This nanobody covers a mostly greasy patch on its target, a WYL domain-containing protein from an unclassified Campylobacter. At the centre are strand residues L11, P24, Y25, A26, F27, W34 and V36, with F49 and E50 on a neighbouring helix. Loops frame them: K6 to Y9 on one side, and S53 to V57 plus E59 on the other, where D56 and E59 add negative charge. Everything here, structures and outcomes alike, is computed: the binding calls come from a model's own score of the interface, not from an experiment.

Target sequence: MCSAIKNHYILNFTYAEKPRTANPYAFIFRLGVWYVLCDEKGVLKTFTFEKISNLDVLEQTFSPENEKLAQIKENKNHWFSSAPVEAILRLSITATAYLNHKQFFIKQKITKKDEKFAYLSVTAAFEDEILNFAKLYLPYVKIIEPANLQSKFEKILQDYLEKSANATNTDGKIS

Starting binder: DVQLQASGGGSVQAGGSLRLSCVASQNILFFLAMGWYRQVPGSQRERVALISFNSTKYAGSVEGRFTISRDNAKNSIYLQMNNLKPEDSAVYYCRAINLYSYWGQGTQVTVSS

In silico complex, binder last:
Amino acid sequence: MCSAIKNHYILNFTYAEKPRTANPYAFIFRLGVWYVLCDEKGVLKTFTFEKISNLDVLEQTFSPENEKLAQIKENKNHWFSSAPVEAILRLSITATAYLNHKQFFIKQKITKKDEKFAYLSVTAAFEDEILNFAKLYLPYVKIIEPANLQSKFEKILQDYLEKSANATNTDGKIS
Amino acid sequence: DVQLQASGGGSVQAGGSLRLSCVASQNILFFLAMGWYRQVPGSQRERVALISFNSTKYAGSVEGRFTISRDNAKNSIYLQMNNLKPEDSAVYYCRAINLYSYWGQGTQVTVSS
Repeated sequence: MCSAIKNHYILNFTYAEKPRTANPYAFIFRLGVWYVLCDEKGVLKTFTFEKISNLDVLEQTFSPENEKLAQIKENKNHWFSSAPVEAILRLSITATAYLNHKQFFIKQKITKKDEKFAYLSVTAAFEDEILNFAKLYLPYVKIIEPANLQSKFEKILQDYLEKSANATNTDGKIS
Repeated sequence: DVQLQASGGGSVQAGGSLRLSCVASQNILFFLAMGWYRQVPGSQRERVALISFNSTKYAGSVEGRFTISRDNAKNSIYLQMNNLKPEDSAVYYCRAINLYSYWGQGTQVTVSS
């Protein structure tokens, strides 16, 4: 029979090519992806399990701060980031139904609307949140700002199309 | 709750090999890391190997001889132990890590001279 022991162990790892020492406070599951919410040098930050490398779980422990526990509890649907991403997204007007009064980002507000499109100002913790939203609601979302993020999105789609063309040859696909 | 089932221990002559297996009752993608630890009577458990999504780590005493691996489809991790030495004799424990540590039942490894 397994036993569960609550940890306050400190973590060492590499993330975005930078070495990190961080105190884990919470694990978050969202859209099929696991994240760890950590205090790093007094700042709460969210790290994707999949992008963590060189992980070491130290024998050294930390004492969780009640103020940070309270911040996490109050910020229940949002990520923590020291470098949030500001973006303007254009949604087709029919796609606004997917919002359905839901909040997908730290901040989101429709700033402009016409017969064809709604323009959404968002603050996201990571670029991937914006990219994943655009992928989920293809083809209804365009990233107006920042332009380099739209370029990243288009690159993902182009790579997919090239791979599909190369893989499908003459197999007589059934769909 | 998480359950870990470790197996594959046994007795072997020095220089031999063993392969330990640990099957989790929960999808192992939910853990930040999993690993193998070992303990001899009267000593603290020591980390042997740790595996996460993008990395592995080994104790210096086993590096080059032991290999940790993961099979997500089978919810399992493994420890391939080659060129075993008498000092590798211990009870080996599987561990899964998130905010909690979950420990499996130990499996005995005995290496004779």

Both chains are numbered sequentially as shown, not by an antibody scheme.

In the starting design, the binder's L32 (CDR1) sits among the target's L11, F27, F49 and L55, while F30 lies on W34. In CDR2, F53 covers F49 and E50, and S55 hydrogen-bonds to the backbone of N54. In CDR3, L99 runs along P24 to F27 and Y100 rests on K6. From the framework, R47 forms a salt bridge with D56. Each variant below is built on the best design so far, called the template.

## F31Y and L50K

Two edits come together. F31 in CDR1 only grazes the target's F49, and L50 in CDR2 lightly touches L55, D56 and V57. F31Y adds a hydroxyl to the ring; L50K swaps a greasy side chain for a charged one.

Where F31Y and L50K are made, this binder's predicted affinity slips by a wide margin, and the template stays. The model can't settle on a pose, so the new contacts are unknown. Lysine might have liked D56, but its charge probably suits L55 and V57 poorly. The pair doesn't show which edit matters more.

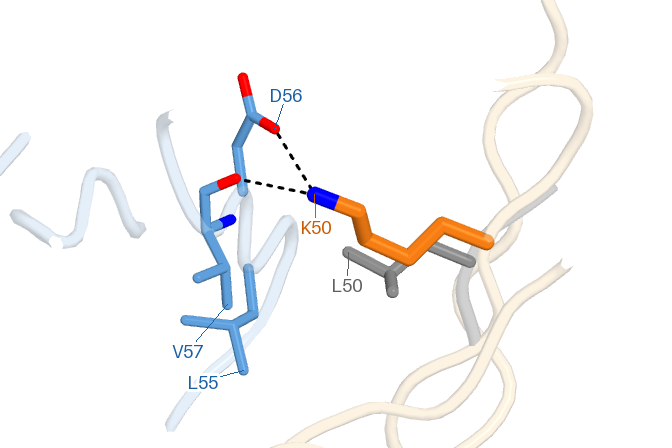
Close-up of L50K, with the old side chain in gray, the new one in orange and the target's L55, D56 and V57 in blue. Each close-up shows one of several predicted models, with close polar atoms joined by dashes; the text counts only contacts that most of the models share.

## F53Y and S101R

F53, in CDR2, packs against the target's F49 and E50. S101, in CDR3, shares a backbone-to-backbone hydrogen bond with I5. F53Y keeps the ring and adds a hydroxyl, while S101R puts a long, charged side chain in place of a tiny one.

The F53Y and S101R variant's predicted binding to the target underperforms the template, which is kept. No reliable pose emerges. The bulk of arginine may crowd the CDR3 edge, but the two edits can't be separated.

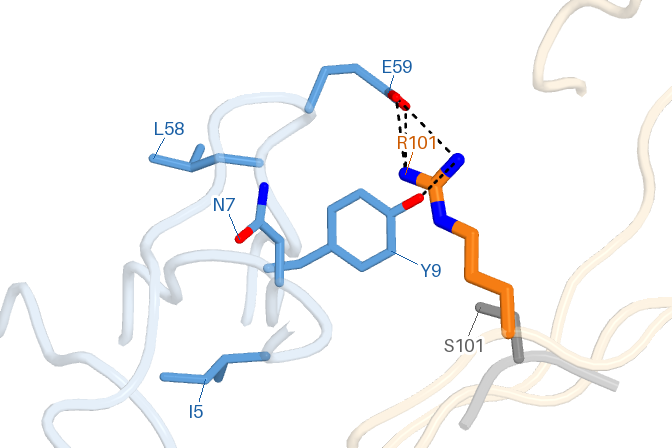
Close-up of S101R, with the target's I5, N7, Y9, L58 and E59.

## L32V and S55Q

L32 is the CDR1 residue surrounded by the target's L11, F27, F49 and L55. S55, in CDR2, packs on S53 and hydrogen-bonds to the backbone of N54. L32V trims the greasy side chain; S55Q lengthens the polar one.

Put simply, L32V with S55Q is predicted to make this binder stick to the target much less tightly. The template is unchanged, and the variant's contacts can't be read with any trust. Valine is smaller than leucine, so it may fill the greasy pocket less well, though S55Q could share the blame.

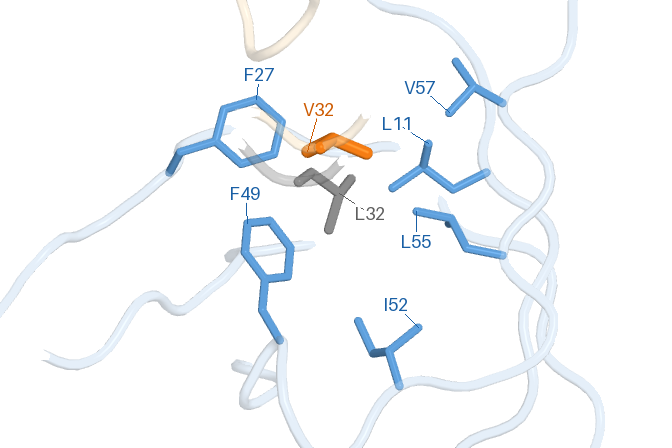
Close-up of L32V, with the target's L11, F27, F49, I52, L55 and V57.

## L32A, N98Y and Y100W

L32 returns, this time cut back to alanine. Alongside it, two CDR3 residues grow: N98, which packs on the target's F27, becomes tyrosine, and Y100, which packs on K6, becomes tryptophan.

Where L32A, N98Y and Y100W are made, this binder's modelled affinity slips heavily, so the template holds. Again the pose is too uncertain to give new contacts. Alanine offers little greasy surface to L11, F27, F49 and L55, a likely cost, but three edits at once leave the cause open.

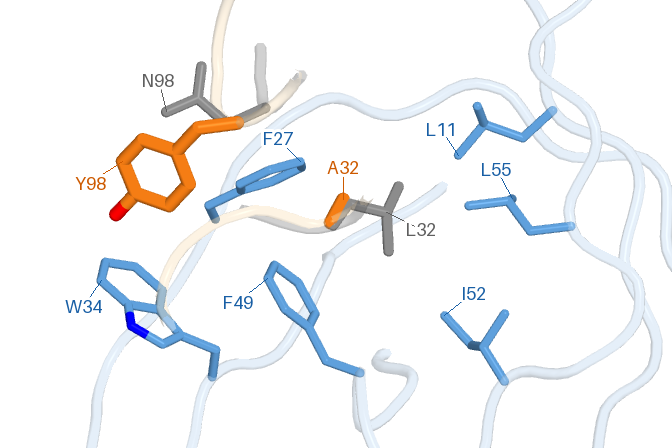
Close-up of L32A and N98Y, laid onto the earlier design's pose, with the target's L11, F27, W34, F49, I52 and L55.

## F30S

F30, in CDR1, lies against the target's W34. F30S replaces this large aromatic ring with a small polar side chain.

The F30S variant's predicted binding to the target outperforms the template, and F30S is carried forward. S30 still packs on W34, so the contacts don't explain the gain. At most, they suggest that a large ring isn't needed here.

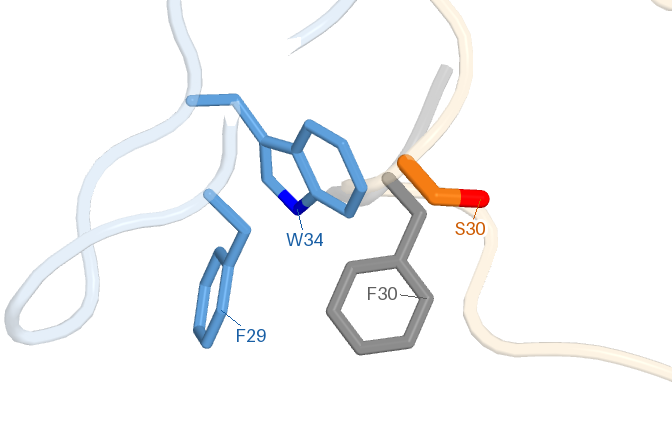
Close-up of F30S, with the target's F29 and W34.

## L32I, Y100P and S101G

L32I keeps the size and greasiness of the CDR1 residue but changes its shape. In CDR3, Y100 packs on the target's K6 and S101 skims Y9; Y100P removes an aromatic ring, and S101G removes a side chain altogether.

Put simply, L32I, Y100P and S101G together are predicted to make this binder stick to the target far less tightly. The template stays, with no dependable pose for the variant. Proline can't offer K6 the aromatic face that tyrosine does, which may be part of the loss, but none of the three edits is tested alone here.

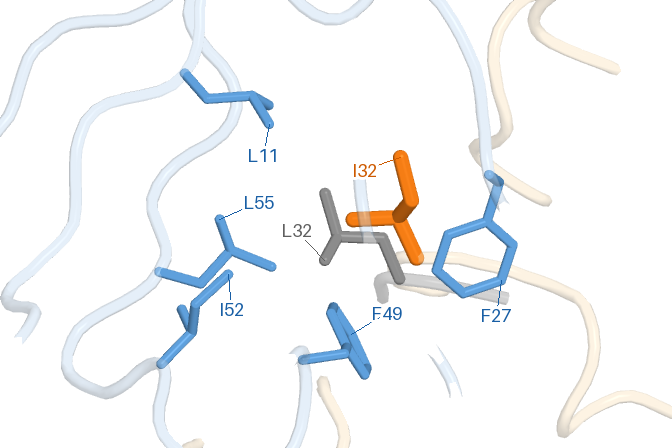
Close-up of L32I, with the target's L11, F27, F49, I52 and L55.

## K57V and L99Y

K57, in CDR2, packs on the target's D56, pairing opposite charges. L99, in CDR3, lies along P24, Y25, A26 and F27. K57V removes the charge, and L99Y trades a compact greasy side chain for a larger ring with a hydroxyl.

Where K57V and L99Y are made, this binder's predicted affinity slips by a large amount, and neither edit is kept. The modelled pose is too unsure to show what replaces the old contacts. Losing a positive charge beside D56 is a plausible cost, as is the extra bulk at 99.

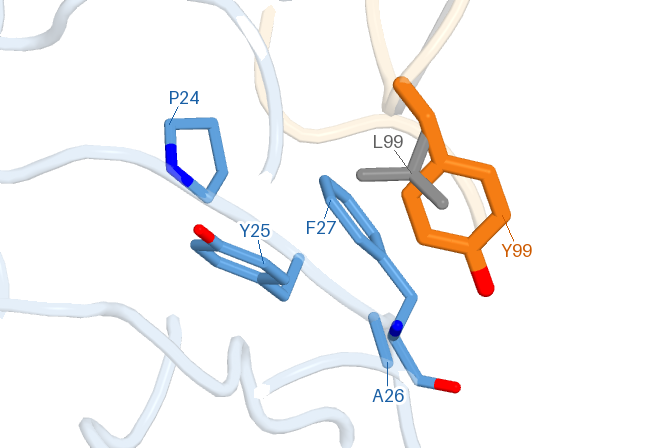
Close-up of L99Y, laid onto the earlier design's pose, with the target's P24, Y25, A26 and F27.

## N98W

N98, in CDR3, packs on the target's F27. N98W puts the largest natural side chain in its place, and this time nothing else changes.

The N98W variant's computed binding to the target falls far short of the template, which remains in place. Two aromatic residues can stack well, yet here the model finds no placement it trusts. The likeliest reading is that tryptophan is too bulky for this spot.

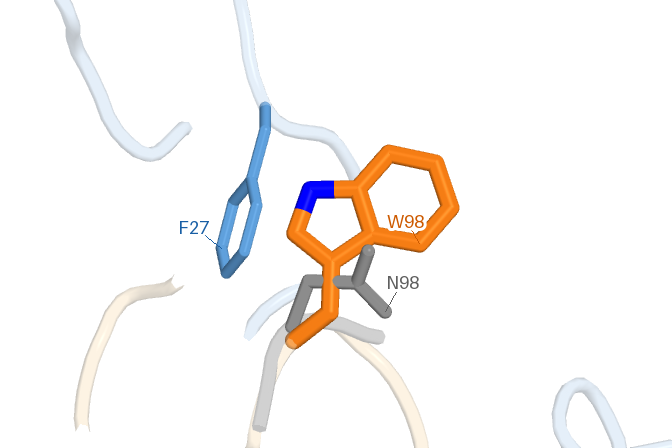
Close-up of N98W, with the target's F27.

## L32I and S52G

L32I comes back with a different partner. L32 still touches the target's L11, F27, F49 and L55, while S52, in CDR2, packs on L55. S52G strips that side chain away.

Put simply, L32I with S52G is predicted to make this binder stick to the target more tightly, and both edits join the template. I32 now packs on F27, V36 and F49; G52 only brushes L55, and S55 packs on N54. Isoleucine keeps the pocket greasy, which fits the result, but the pair doesn't say which edit helps.

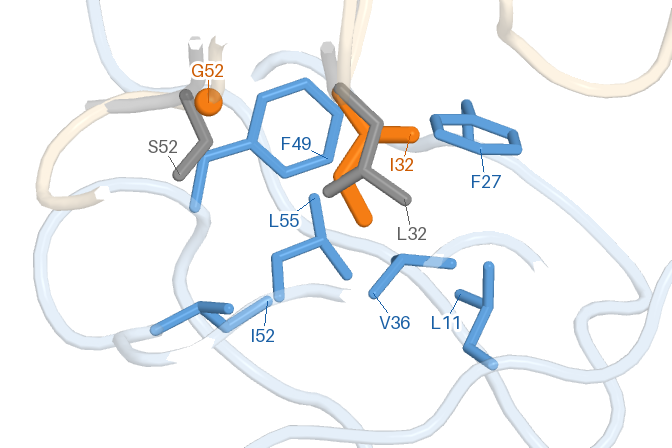
Close-up of L32I and S52G, with the target's L11, F27, V36, F49, I52 and L55.

## G52R

The new G52 makes only slight contact with the target's L55. G52R places a long, positively charged side chain there.

Where G52R is made, this binder's expected affinity slips badly, and glycine stays in the template. The model offers no firm pose. Since this edit stands alone, position 52 itself looks intolerant of arginine, probably because of its size, its charge beside L55, or both.

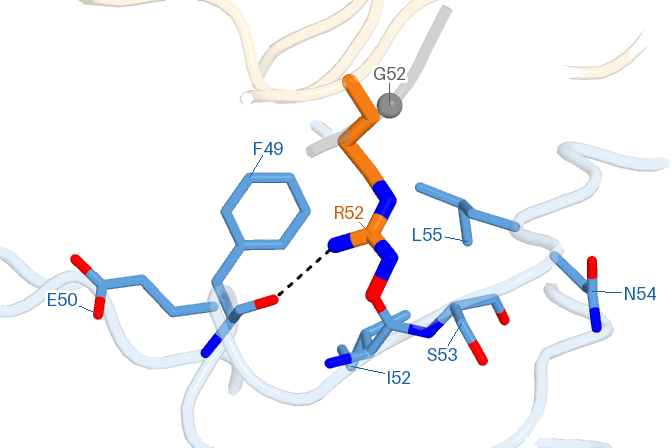
Close-up of G52R, with the target's F49, E50, I52, S53, N54 and L55.

## L50V, S55D and Y100H

L50 now packs on the target's D56. S55 packs on N54 and hydrogen-bonds to the backbone of L55, and Y100 packs on I5 and K6. L50V shortens a greasy side chain, S55D adds a negative charge, and Y100H swaps one ring for a smaller one.

The L50V, S55D and Y100H variant's predicted binding to the target underperforms the template by a wide margin. None of the edits is kept, and the pose is unclear. A negative charge near the target's D56 may be unwelcome, but the other two edits could matter as much.

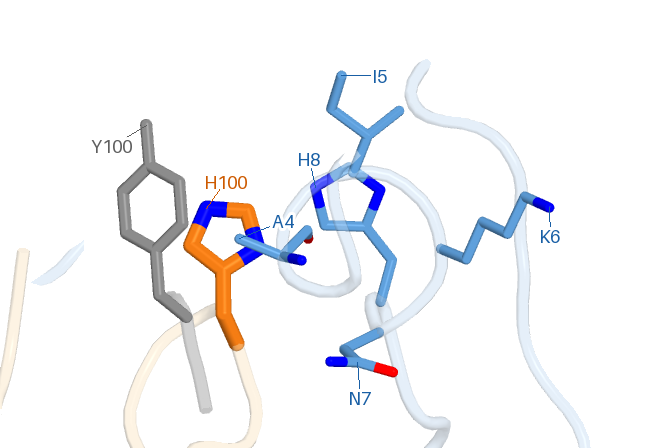
Close-up of Y100H, with the target's A4, I5, K6, N7 and H8.

## I32F

I32 packs on the target's F27, V36 and F49. I32F keeps the position greasy but makes it larger and aromatic.

Put simply, I32F is predicted to make this binder stick to the target much less tightly, so I32 stays in the template. No trustworthy set of contacts comes out of the model. As a single edit, it suggests that the pocket limits size as well as polarity.

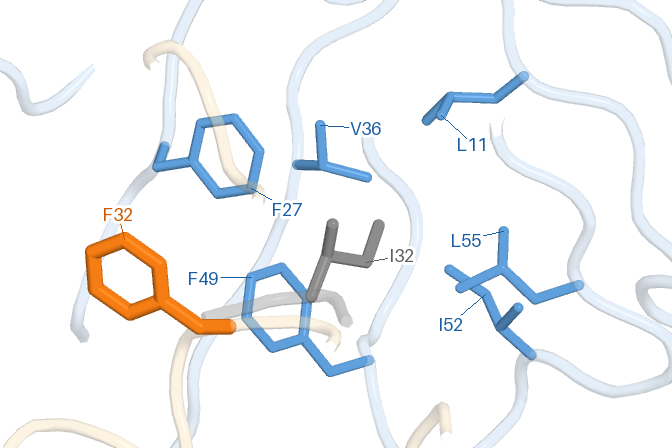
Close-up of I32F, laid onto the earlier design's pose, with the target's L11, F27, V36, F49, I52 and L55.

## L29F, F53G and T56K

L29, in CDR1, grazes the target's W34 and F49. F53 packs on F49 and E50, and T56 has no steady contact. L29F adds a ring, F53G removes one, and T56K adds a positive charge.

Where L29F, F53G and T56K are made, this binder's predicted affinity climbs, and all three become part of the template. F29 grazes F27 and W34, G53 only skims F49 and L55, and K56 still has no steady partner. S55 gains packing on L55 and a hydrogen bond to the backbone of N54. Against that, I32 loses V36, K57 loses L55 and N98 loses F27. Better use of S55 may help, but no single edit earns the credit.

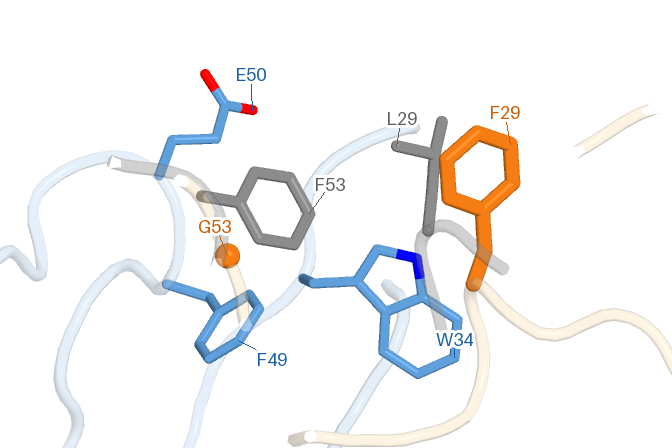
Close-up of F53G and L29F, with the target's W34, F49 and E50.

## L50V

L50 packs on the target's D56 and V57. L50V, now on its own, shortens the side chain while keeping it greasy.

The L50V variant's modelled binding to the target trails the template by a wide margin, and L50 is retained. V50 has no steady contact with the target at all. Valine is probably too short to reach what leucine reaches.

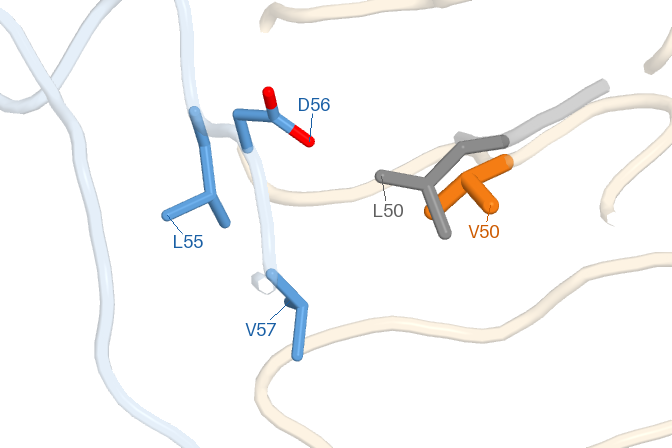
Close-up of L50V, with the target's L55, D56 and V57.

## F29L and S30F

F29 skims the target's F27 and W34, and S30 packs on W34. F29L and S30F return both positions to their starting residues.

Put simply, F29L with S30F is predicted to make this binder stick to the target far less tightly, and the template keeps F29 and S30. L29 and F30 touch the same target residues as the side chains they replace, so the contacts don't explain the drop.

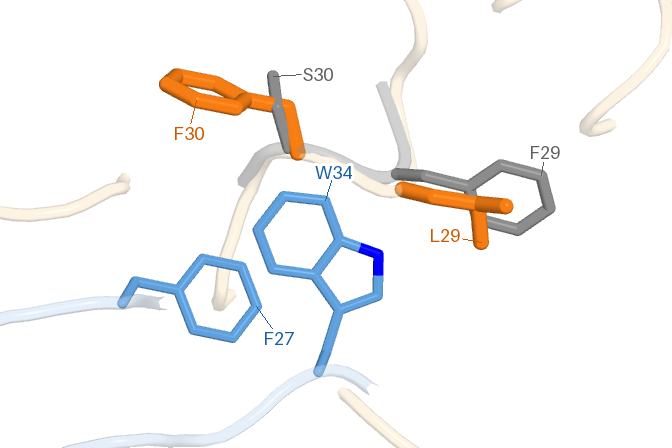
Close-up of S30F and F29L, with the target's F27 and W34.

## G53L

G53 barely meets the target's F49 and L55. G53L restores a greasy side chain, though not the original ring.

Where G53L is made, this binder's predicted affinity slips sharply, and G53 stays. L53 does pack on F49 and E50, and K57 gains L55. But S55 loses both its packing on L55 and its hydrogen bond to the backbone of N54, which may outweigh the gains.

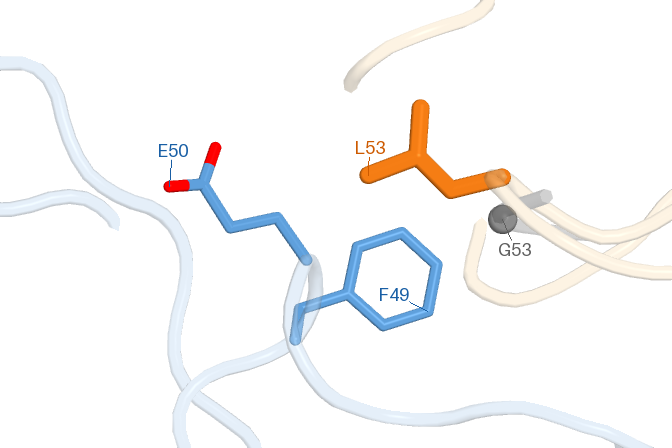
Close-up of G53L, with the target's F49 and E50.

## The best design

The best design is therefore the template that carries L29F, F30S, L32I, S52G, F53G and T56K. Its predicted binding is far better than the starting design's, although the model is only moderately confident in the interface.

Final binder: DVQLQASGGGSVQAGGSLRLSCVASQNIFSFIAMGWYRQVPGSQRERVALIGGNSKKYAGSVEGRFTISRDNAKNSIYLQMNNLKPEDSAVYYCRAINLYSYWGQGTQVTVSS

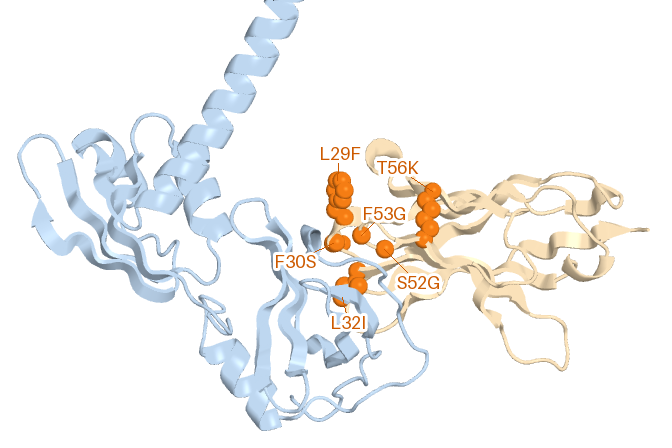
The whole final complex, with the target in pale blue, the binder in pale orange and the side chains that differ from the start as orange spheres.

## What this target wants from a binder

The predictions favor a medium-sized greasy residue at 32, facing the target's L11, F27 and F49. Isoleucine appears in the best design and leucine served before it; phenylalanine alone fails, while valine and alanine fail only in company. Position 50 wants leucine's full reach to D56 and V57, since valine fails even alone.

Elsewhere in CDR1 and CDR2, small is favored. Serine does better than phenylalanine at 30, beside W34. Glycine at 52 is far better than arginine, and glycine at 53 far better than leucine. S55 is worth keeping for its hydrogen bonds to the backbone of N54 and L55, though its replacements were never tried alone.

Positive charge suits the acidic edge: in the final model R47 and K57 meet D56, and R95 meets E59. In CDR3, L99 along P24 to A26 and Y100 on K6 look worth holding, but their replacements always came with other edits. N98 is clearer, since tryptophan alone is predicted to cost a great deal. The main thing to avoid is bulk added for its own sake: more contact with this surface doesn't reliably mean stronger predicted binding.